# Substitutions in a helical minibinder against a GCN5-related N-acetyltransferase

A strand-borne tryptophan marks the binding site on this GCN5-related N-acetyltransferase from Enterobacterales, alongside helices and loops bearing small or nonpolar side chains. Every structure and binding outcome here comes from computation, with nothing measured.

Target sequence: MTALTLADHLWQRDDFIISTERQRLDVDWIHYQLAERSYWAKGQPRAKTERAIAGSLPFGLYQQNQQIGFARLITDYTRFGWLCDVIIDENWRGHGLGSWLATCVRAHPELLTVHRWMLSTNDAHQLYQRLGWRVVQDPHKLMEFPLS

Starting binder, 64 residues: SDQEEAILDIIDVYIENANPDYMGPVIAYIDRKLAETDDEEFYNKILDRKARYYEAIIKVLAAQ

Folding the sequences together gives this model.
């Protein structure tokens, strides 16, 4: 099984690009969005942002070489994908870009056989429901280790 | 349904960005979705996209 590789992937639509290329990421922009503008990662140190990117599959969204969106996926490429840190630049929201980004994550050719997709959200349920996500139907099958 | 639309959107990404190197996995995905549904309308929508995907691949190969 060698026809597909773990090569970087790129999707285009109009003047927008989504790419998994790590060298294209604007880590300063990503860190600012997470540490200063997000409700879930406010105040996190830059080293944590960098380690999280290194340990996951990152997706950058760009317009004319400027990063305007980000997502990252924690995955083993076989069974499970945890979608997190989904961000669209404030000035670009309402243009369907978040939907497109989430769809391209699901369309990644190395992920087409992954059967369990998860995410956590406080306030984007309708967005993800329109993309086919739903609240967990059988929550008793999920166990967590609670942290303080 | 929203889940059906999401499946069609994934296939549409491949039509818009057709790459022959991924044809095997994409066709396997499409065929799996065809086999999983018993809704005739949804089945026909997938089948239409399968044909359009092949057309997109042929155009890319012809341009090489």

Substitutions always refer to the binder. Each candidate is made from, and compared with, the working design, meaning the best so far.

## p.Ala6Glu + p.Tyr22Trp + p.Tyr29Val

For this candidate, the interface is predicted to bind worse. Originally, binder Ala6 rests on target Leu131, loop residue Tyr22 on target His9 and Pro109, and Tyr29 on target Leu112. No reliable pose emerges, so the three effects cannot be separated.

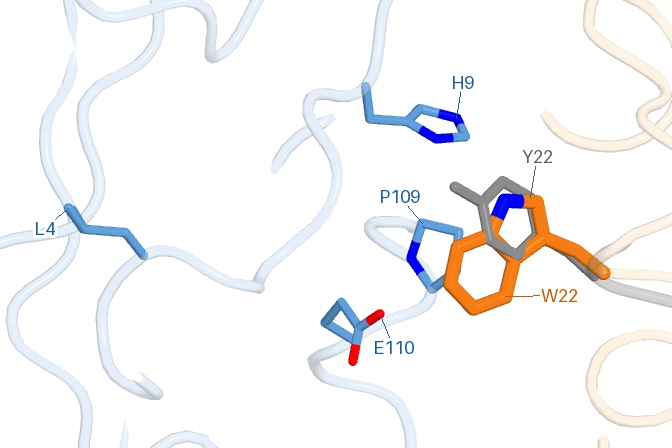
Binder p.Tyr22Trp near target His9, Pro109 and Glu110, with the old side chain gray, the new one orange and target residues blue. The close-ups each come from a single predicted structure, whose polar contacts are dashed; the description keeps to bonds found in a majority of the models.

## p.Ala6Gly

The p.Ala6Gly variant is predicted to bind much like the working design. Without its methyl group, this first-helix position only grazes target Leu131. Binder Gln3 leaves target Gly132 while binder Glu16 packs against target Arg13, changes that may offset each other.

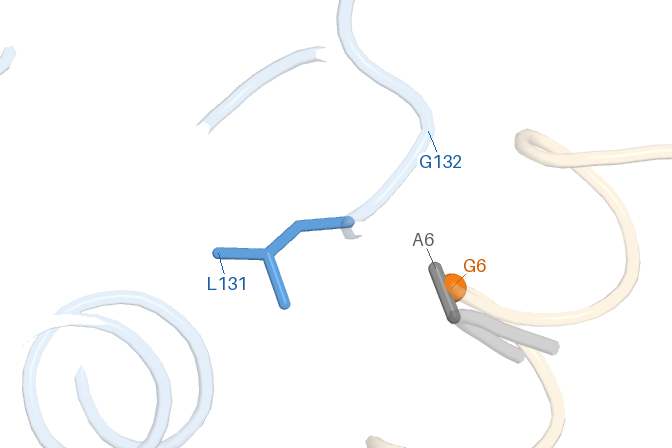
Binder p.Ala6Gly beside target Leu131 and Gly132.

## p.Ala6Gln + p.Asn17Ala + p.Tyr22Asp

Computed affinity following these substitutions turns out lower, with no dependable pose. Binder Asn17 had packed against target Trp11 and hydrogen-bonded to the Gln12 backbone. Alanine cannot make that side-chain bond, and aspartate lacks the ring that covered target Pro109, but no single cause is isolated.

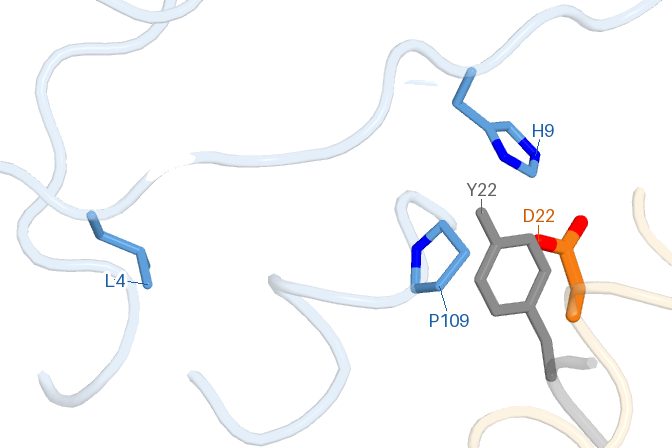
Binder p.Tyr22Asp near target Leu4, His9 and Pro109.

## p.Gln3Glu

With p.Gln3Glu, the modelled complex seems about as tightly bound. Packing against target Gly132 fades to a light touch, suggesting that this contact near the binder's N-terminus contributes little.

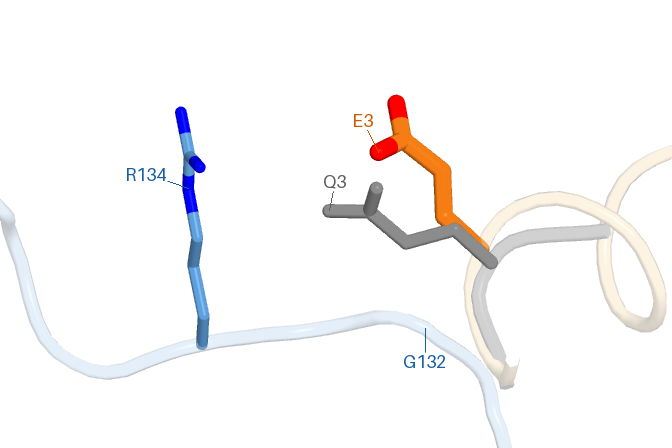
Binder p.Gln3Glu near target Gly132 and Arg134.

## p.Tyr14Ala

This substitution is predicted to give a far better binder. Tyr14, on the first helix, had packed against target Ala107 and Leu112 and hydrogen-bonded to the Ala107 backbone, whereas alanine makes no steady contact. Lost contacts do not explain a gain, though the bulky ring may have hindered seating. The substitution enters the working design.

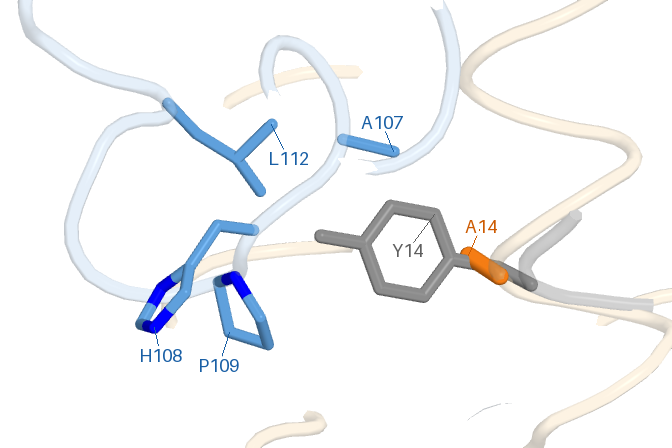
Binder p.Tyr14Ala beside target Ala107, His108, Pro109 and Leu112.

## p.Asn19Glu

For the p.Asn19Glu variant, predicted binding is essentially unchanged. Neither side chain at this binder loop position engages the target steadily.

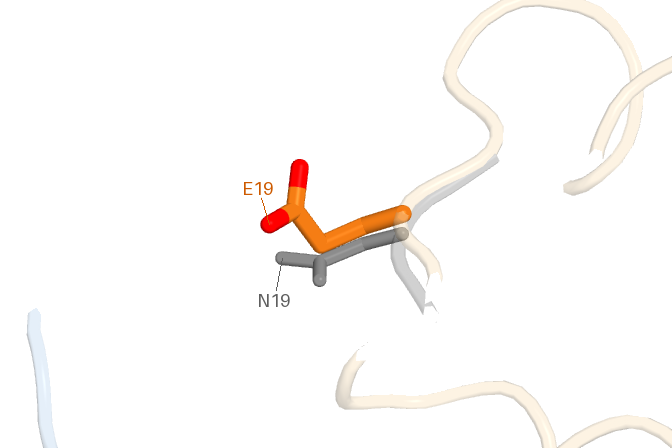
Binder p.Asn19Glu, with no target residue close enough to draw.

## p.Ala6Gly + p.Ala14Leu + p.Ala51Lys

This candidate is a far weaker binder than the working design in the prediction, and it docks differently. Binder Gly6 and Leu14 lack steady contacts, while Lys51, on the previously uninvolved third helix, meets target Leu112. That new contact could reflect the altered pose as easily as cause it.

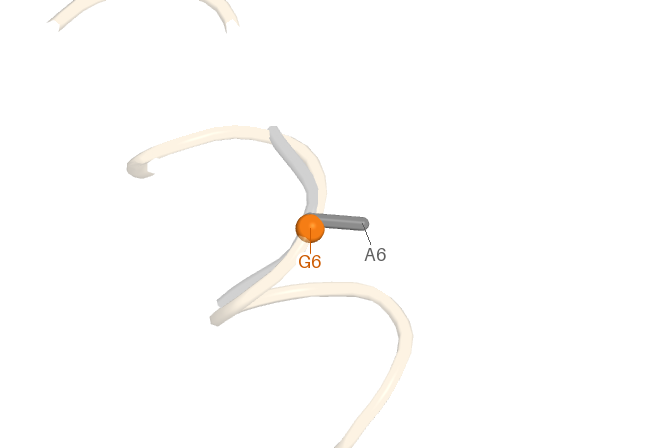
Binder p.Ala6Gly, with the old binder laid onto the new pose and no target residue close enough to draw.

## p.Ala6Gly

Predicted affinity following p.Ala6Gly, now alongside Ala14, turns out far lower, and no pose is trustworthy. Binder Ala6 only brushed target Leu131 and Gly132, which hardly explains the drop. Glycine destabilizes helices, a cost perhaps harder to absorb with position 14 trimmed.

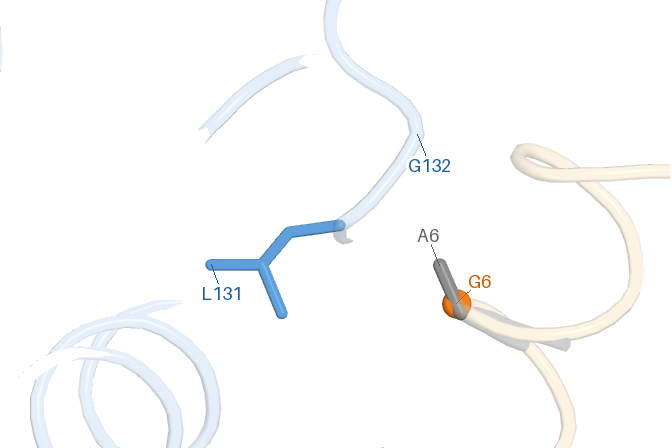
Binder p.Ala6Gly near target Leu131 and Gly132, with the variant laid onto the earlier design's pose.

## p.Arg32Leu

With p.Arg32Leu, the modelled complex seems far more loosely bound. Arg32 reaches from the binder's second helix to hydrogen-bond with the backbone of target Leu112. Leucine has no side-chain donor and loses contact as the pose changes, suggesting that this bond helps position the binder.

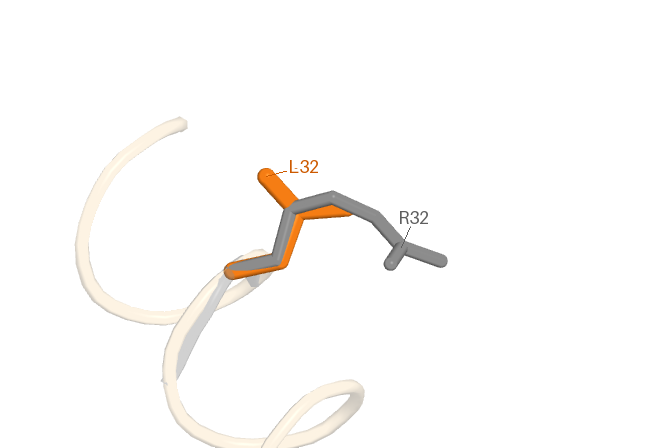
Binder p.Arg32Leu, with the old binder laid onto the new pose and no target residue in range.

## p.Gln3Arg

This substitution is probably neutral for predicted binding. In the working design, binder Gln3 hydrogen-bonds to the backbone of target Gly132, which arginine merely skims. The bond appears dispensable.

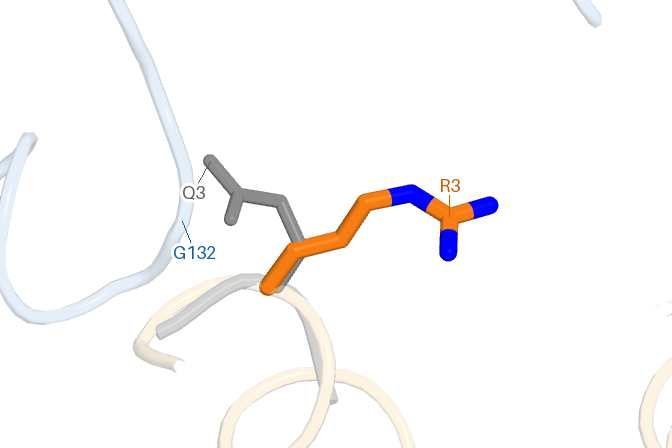
Binder p.Gln3Arg beside target Gly132.

## p.Asp2Asn + p.Asp9Ser + p.Ile10Leu

For this candidate, the interface is computed to bind far worse. Binder Asp2 had lain against target Gln129 and Arg130, Asp9 lightly against target Thr103, and Ile10 against target Arg106 and Ala107. All three positions disengage in a different pose. Either the lost negative charges or the altered branching at position 10 could contribute.

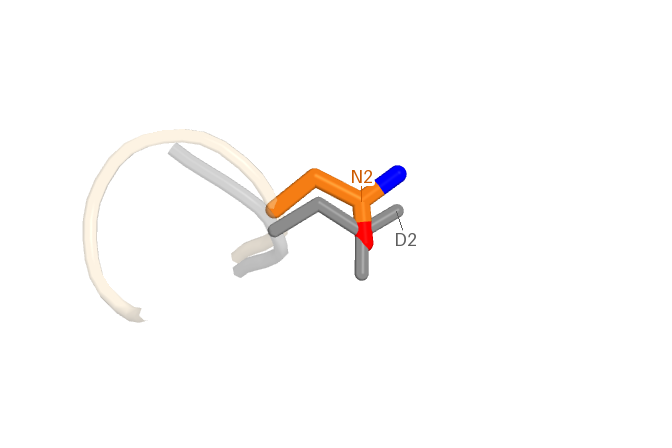
Binder p.Asp2Asn, with the old binder laid onto the new pose and no target residue nearby.

## p.Val13Asn + p.Glu16Gln + p.Tyr22Arg

This variant is predicted to be a much weaker binder. Polar asparagine replaces a valine nestled against target Trp11, Cys104 and Ala107, glutamine removes the salt bridge to target Arg13, and arginine replaces the ring on target His9 and Pro109. None keeps steady contact in the changed pose, and each is a plausible cause.

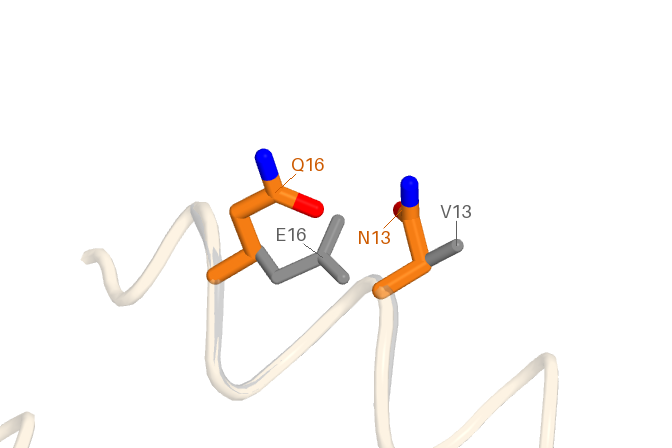
Binder p.Val13Asn + p.Glu16Gln, with the old binder laid onto the new pose and no target residue in range.

## p.Ile10Ala + p.Tyr22His + p.Pro25Ala

Modelled affinity following these substitutions turns out far lower. The binder docks elsewhere or at another angle, with all three positions out of steady contact. Smaller side chains at 10 and 22 probably offer less surface to target Ala107 and Pro109, respectively, while binder Pro25 had only grazed target Pro109 and Leu112.

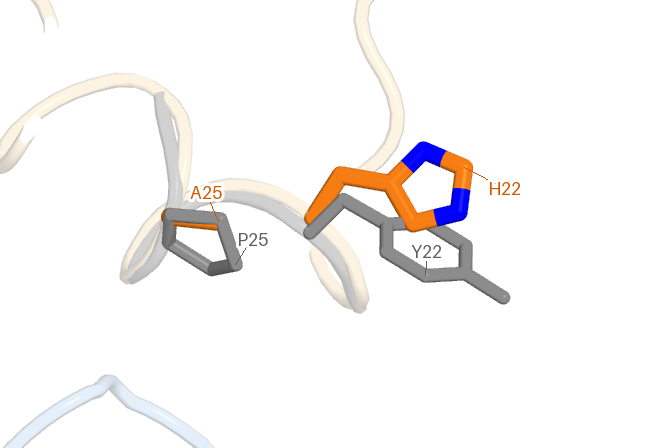
Binder p.Tyr22His + p.Pro25Ala, with the old binder laid onto the new pose and no target residue nearby.

## p.Tyr29Leu

With p.Tyr29Leu, the predicted complex seems much more loosely bound. The second-helix tyrosine packs against target Leu112, which leucine scarcely reaches. Hydrophobicity alone appears insufficient, and the ring's length and breadth probably matter.

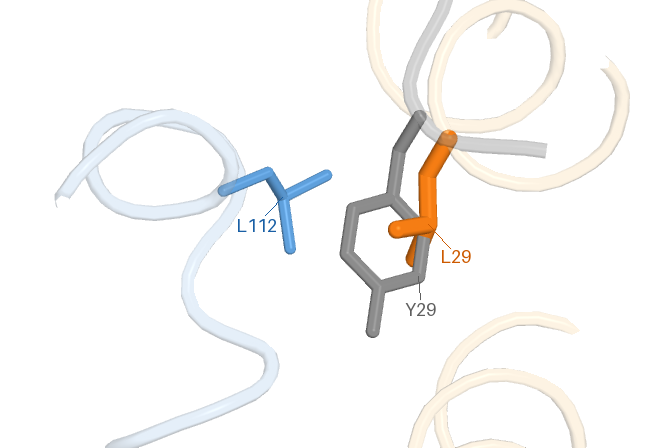
Binder p.Tyr29Leu beside target Leu112.

## p.Arg32Lys + p.Lys45Glu + p.Ala51Ser

This combination is modelled as a far worse binder, with a different pose. Binder Lys32 fails to keep the hydrogen bond to the target Leu112 backbone, Glu45 stays out of contact, and Ser51 brushes that leucine. Positive charge alone may not replace arginine, although the third-helix substitutions confound this reading.

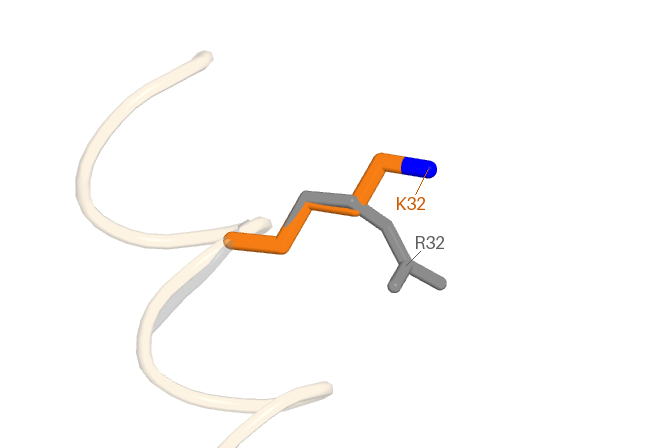
Binder p.Arg32Lys, with the old binder laid onto the new pose and no target residue in range.

## p.Ile10Met + p.Glu16Tyr + p.Tyr22Trp

For this candidate, the interface is predicted to bind worse. Binder Met10 still packs against target Arg106 and Ala107, and Trp22 keeps target His9 and Pro109 while adding Glu110. Binder Tyr16 trades the salt bridge with target Arg13 for packing on Gln12, a likely but unisolated cost.

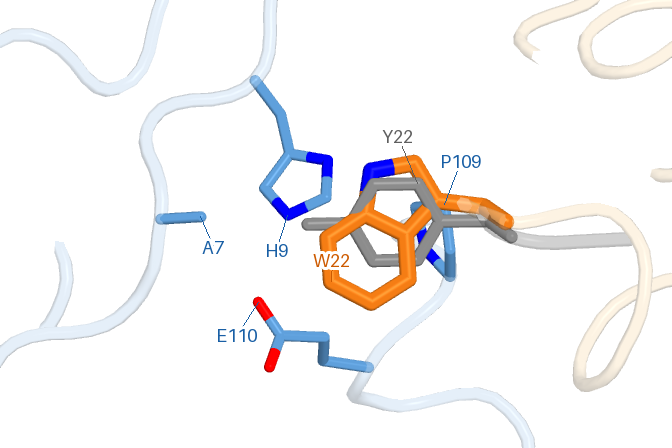
Binder p.Tyr22Trp near target Ala7, His9, Pro109 and Glu110.

## p.Val26Thr

The p.Val26Thr variant is computed to be a far weaker binder than the working design. Valine lightly touches target Leu112, and the similarly shaped threonine makes no steady contact. So small a loss explains little, but a hydroxyl may disturb nonpolar packing around the second helix.

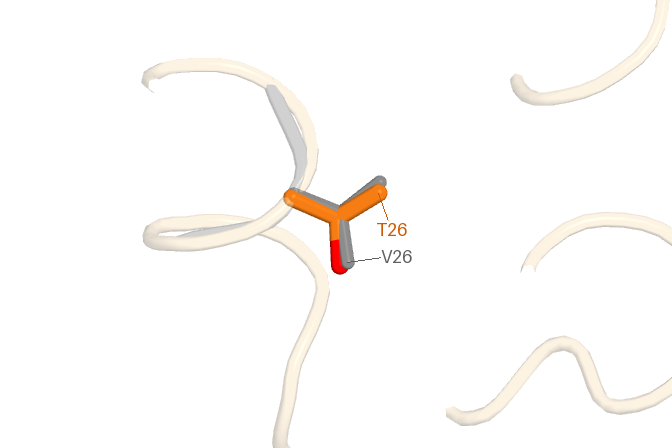
Binder p.Val26Thr, with the old binder laid onto the new pose and no target residue nearby.

## p.Gln3Arg + p.Ala6Gly + p.Ala14Leu

Predicted affinity following these substitutions turns out higher. Binder Leu14 packs against target Ala107 and Leu112, restoring nonpolar contact without tyrosine's bulk. Binder Arg3 and Gly6 only skim target Gly132 and Leu131, respectively, and binder Asp2 loses target Arg130.

Leu14 is a plausible source of the gain, but it is never tested alone, and the same Gly6 and Leu14 fare far worse with Gln3 and Lys51. All three substitutions enter the working design.

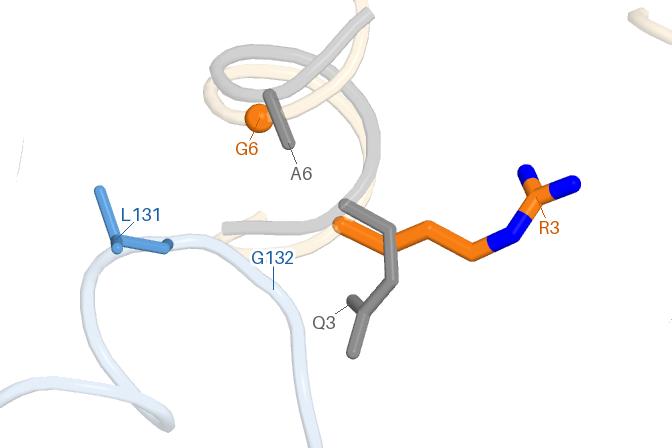
Binder p.Gln3Arg + p.Ala6Gly beside target Leu131 and Gly132.

## p.Asn19Glu

With p.Asn19Glu in this background, the modelled complex seems far more loosely bound. Position 19 again makes no steady contact, but binder Glu16 loses its salt bridge to target Arg13. The added charge may perturb the neighboring loop, though the contacts leave unclear why it was tolerated earlier.

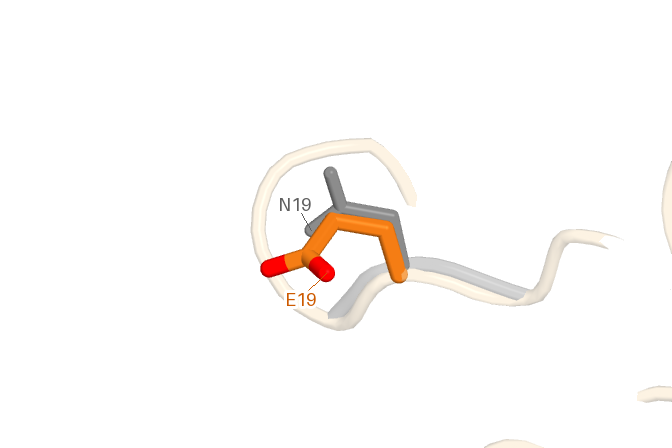
Binder p.Asn19Glu, with no target residue close enough to draw.

## The resulting design

The best design carries p.Gln3Arg + p.Ala6Gly + p.Tyr14Leu relative to the start. It is predicted to bind far better, with a confidently modelled interface.

Final sequence: SDREEGILDIIDVLIENANPDYMGPVIAYIDRKLAETDDEEFYNKILDRKARYYEAIIKVLAAQ

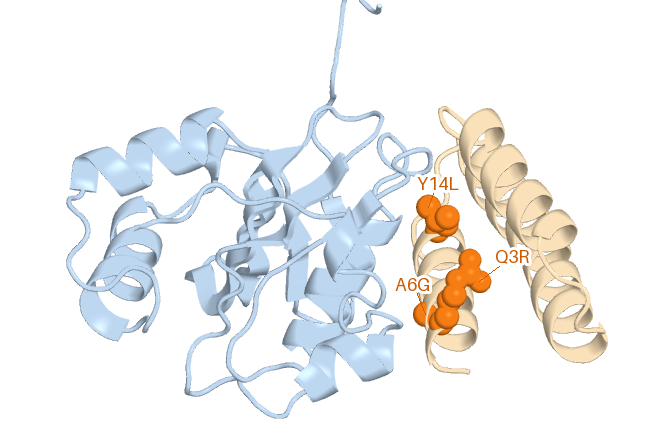
The whole final complex, with the target pale blue, the binder pale orange and side chains that differ from the start as orange spheres.

## What this target wants from a binder

The predictions favor nonpolar side chains along the first helix: binder Ile10 against target Arg106 and Ala107, Val13 against target Thr103, Cys104 and Ala107, and Leu14 between target Ala107 and Leu112. Position 14 fares better with alanine or, in the right background, leucine than with tyrosine.

Around target Leu112, they favor the ring of binder Tyr29, nonpolar Val26 and the backbone-directed hydrogen bond of Arg32. Single substitutions support each of these.

The favored design also pairs binder Glu16 with target Arg13, sets Asn17 against target Trp11 and the Gln12 backbone, and lays Tyr22 over target His9 and Pro109 with a hydrogen bond to Glu110. These positions, like 10 and 13, are varied only in combinations, so their individual importance is less certain.

Position 3 tolerates either charge. The predictions argue against leucine at 29 or 32 and a hydroxyl at 26. They also warn against assuming that glycine at 6 or glutamate at 19 is harmless, since each is neutral in one background and very costly in another.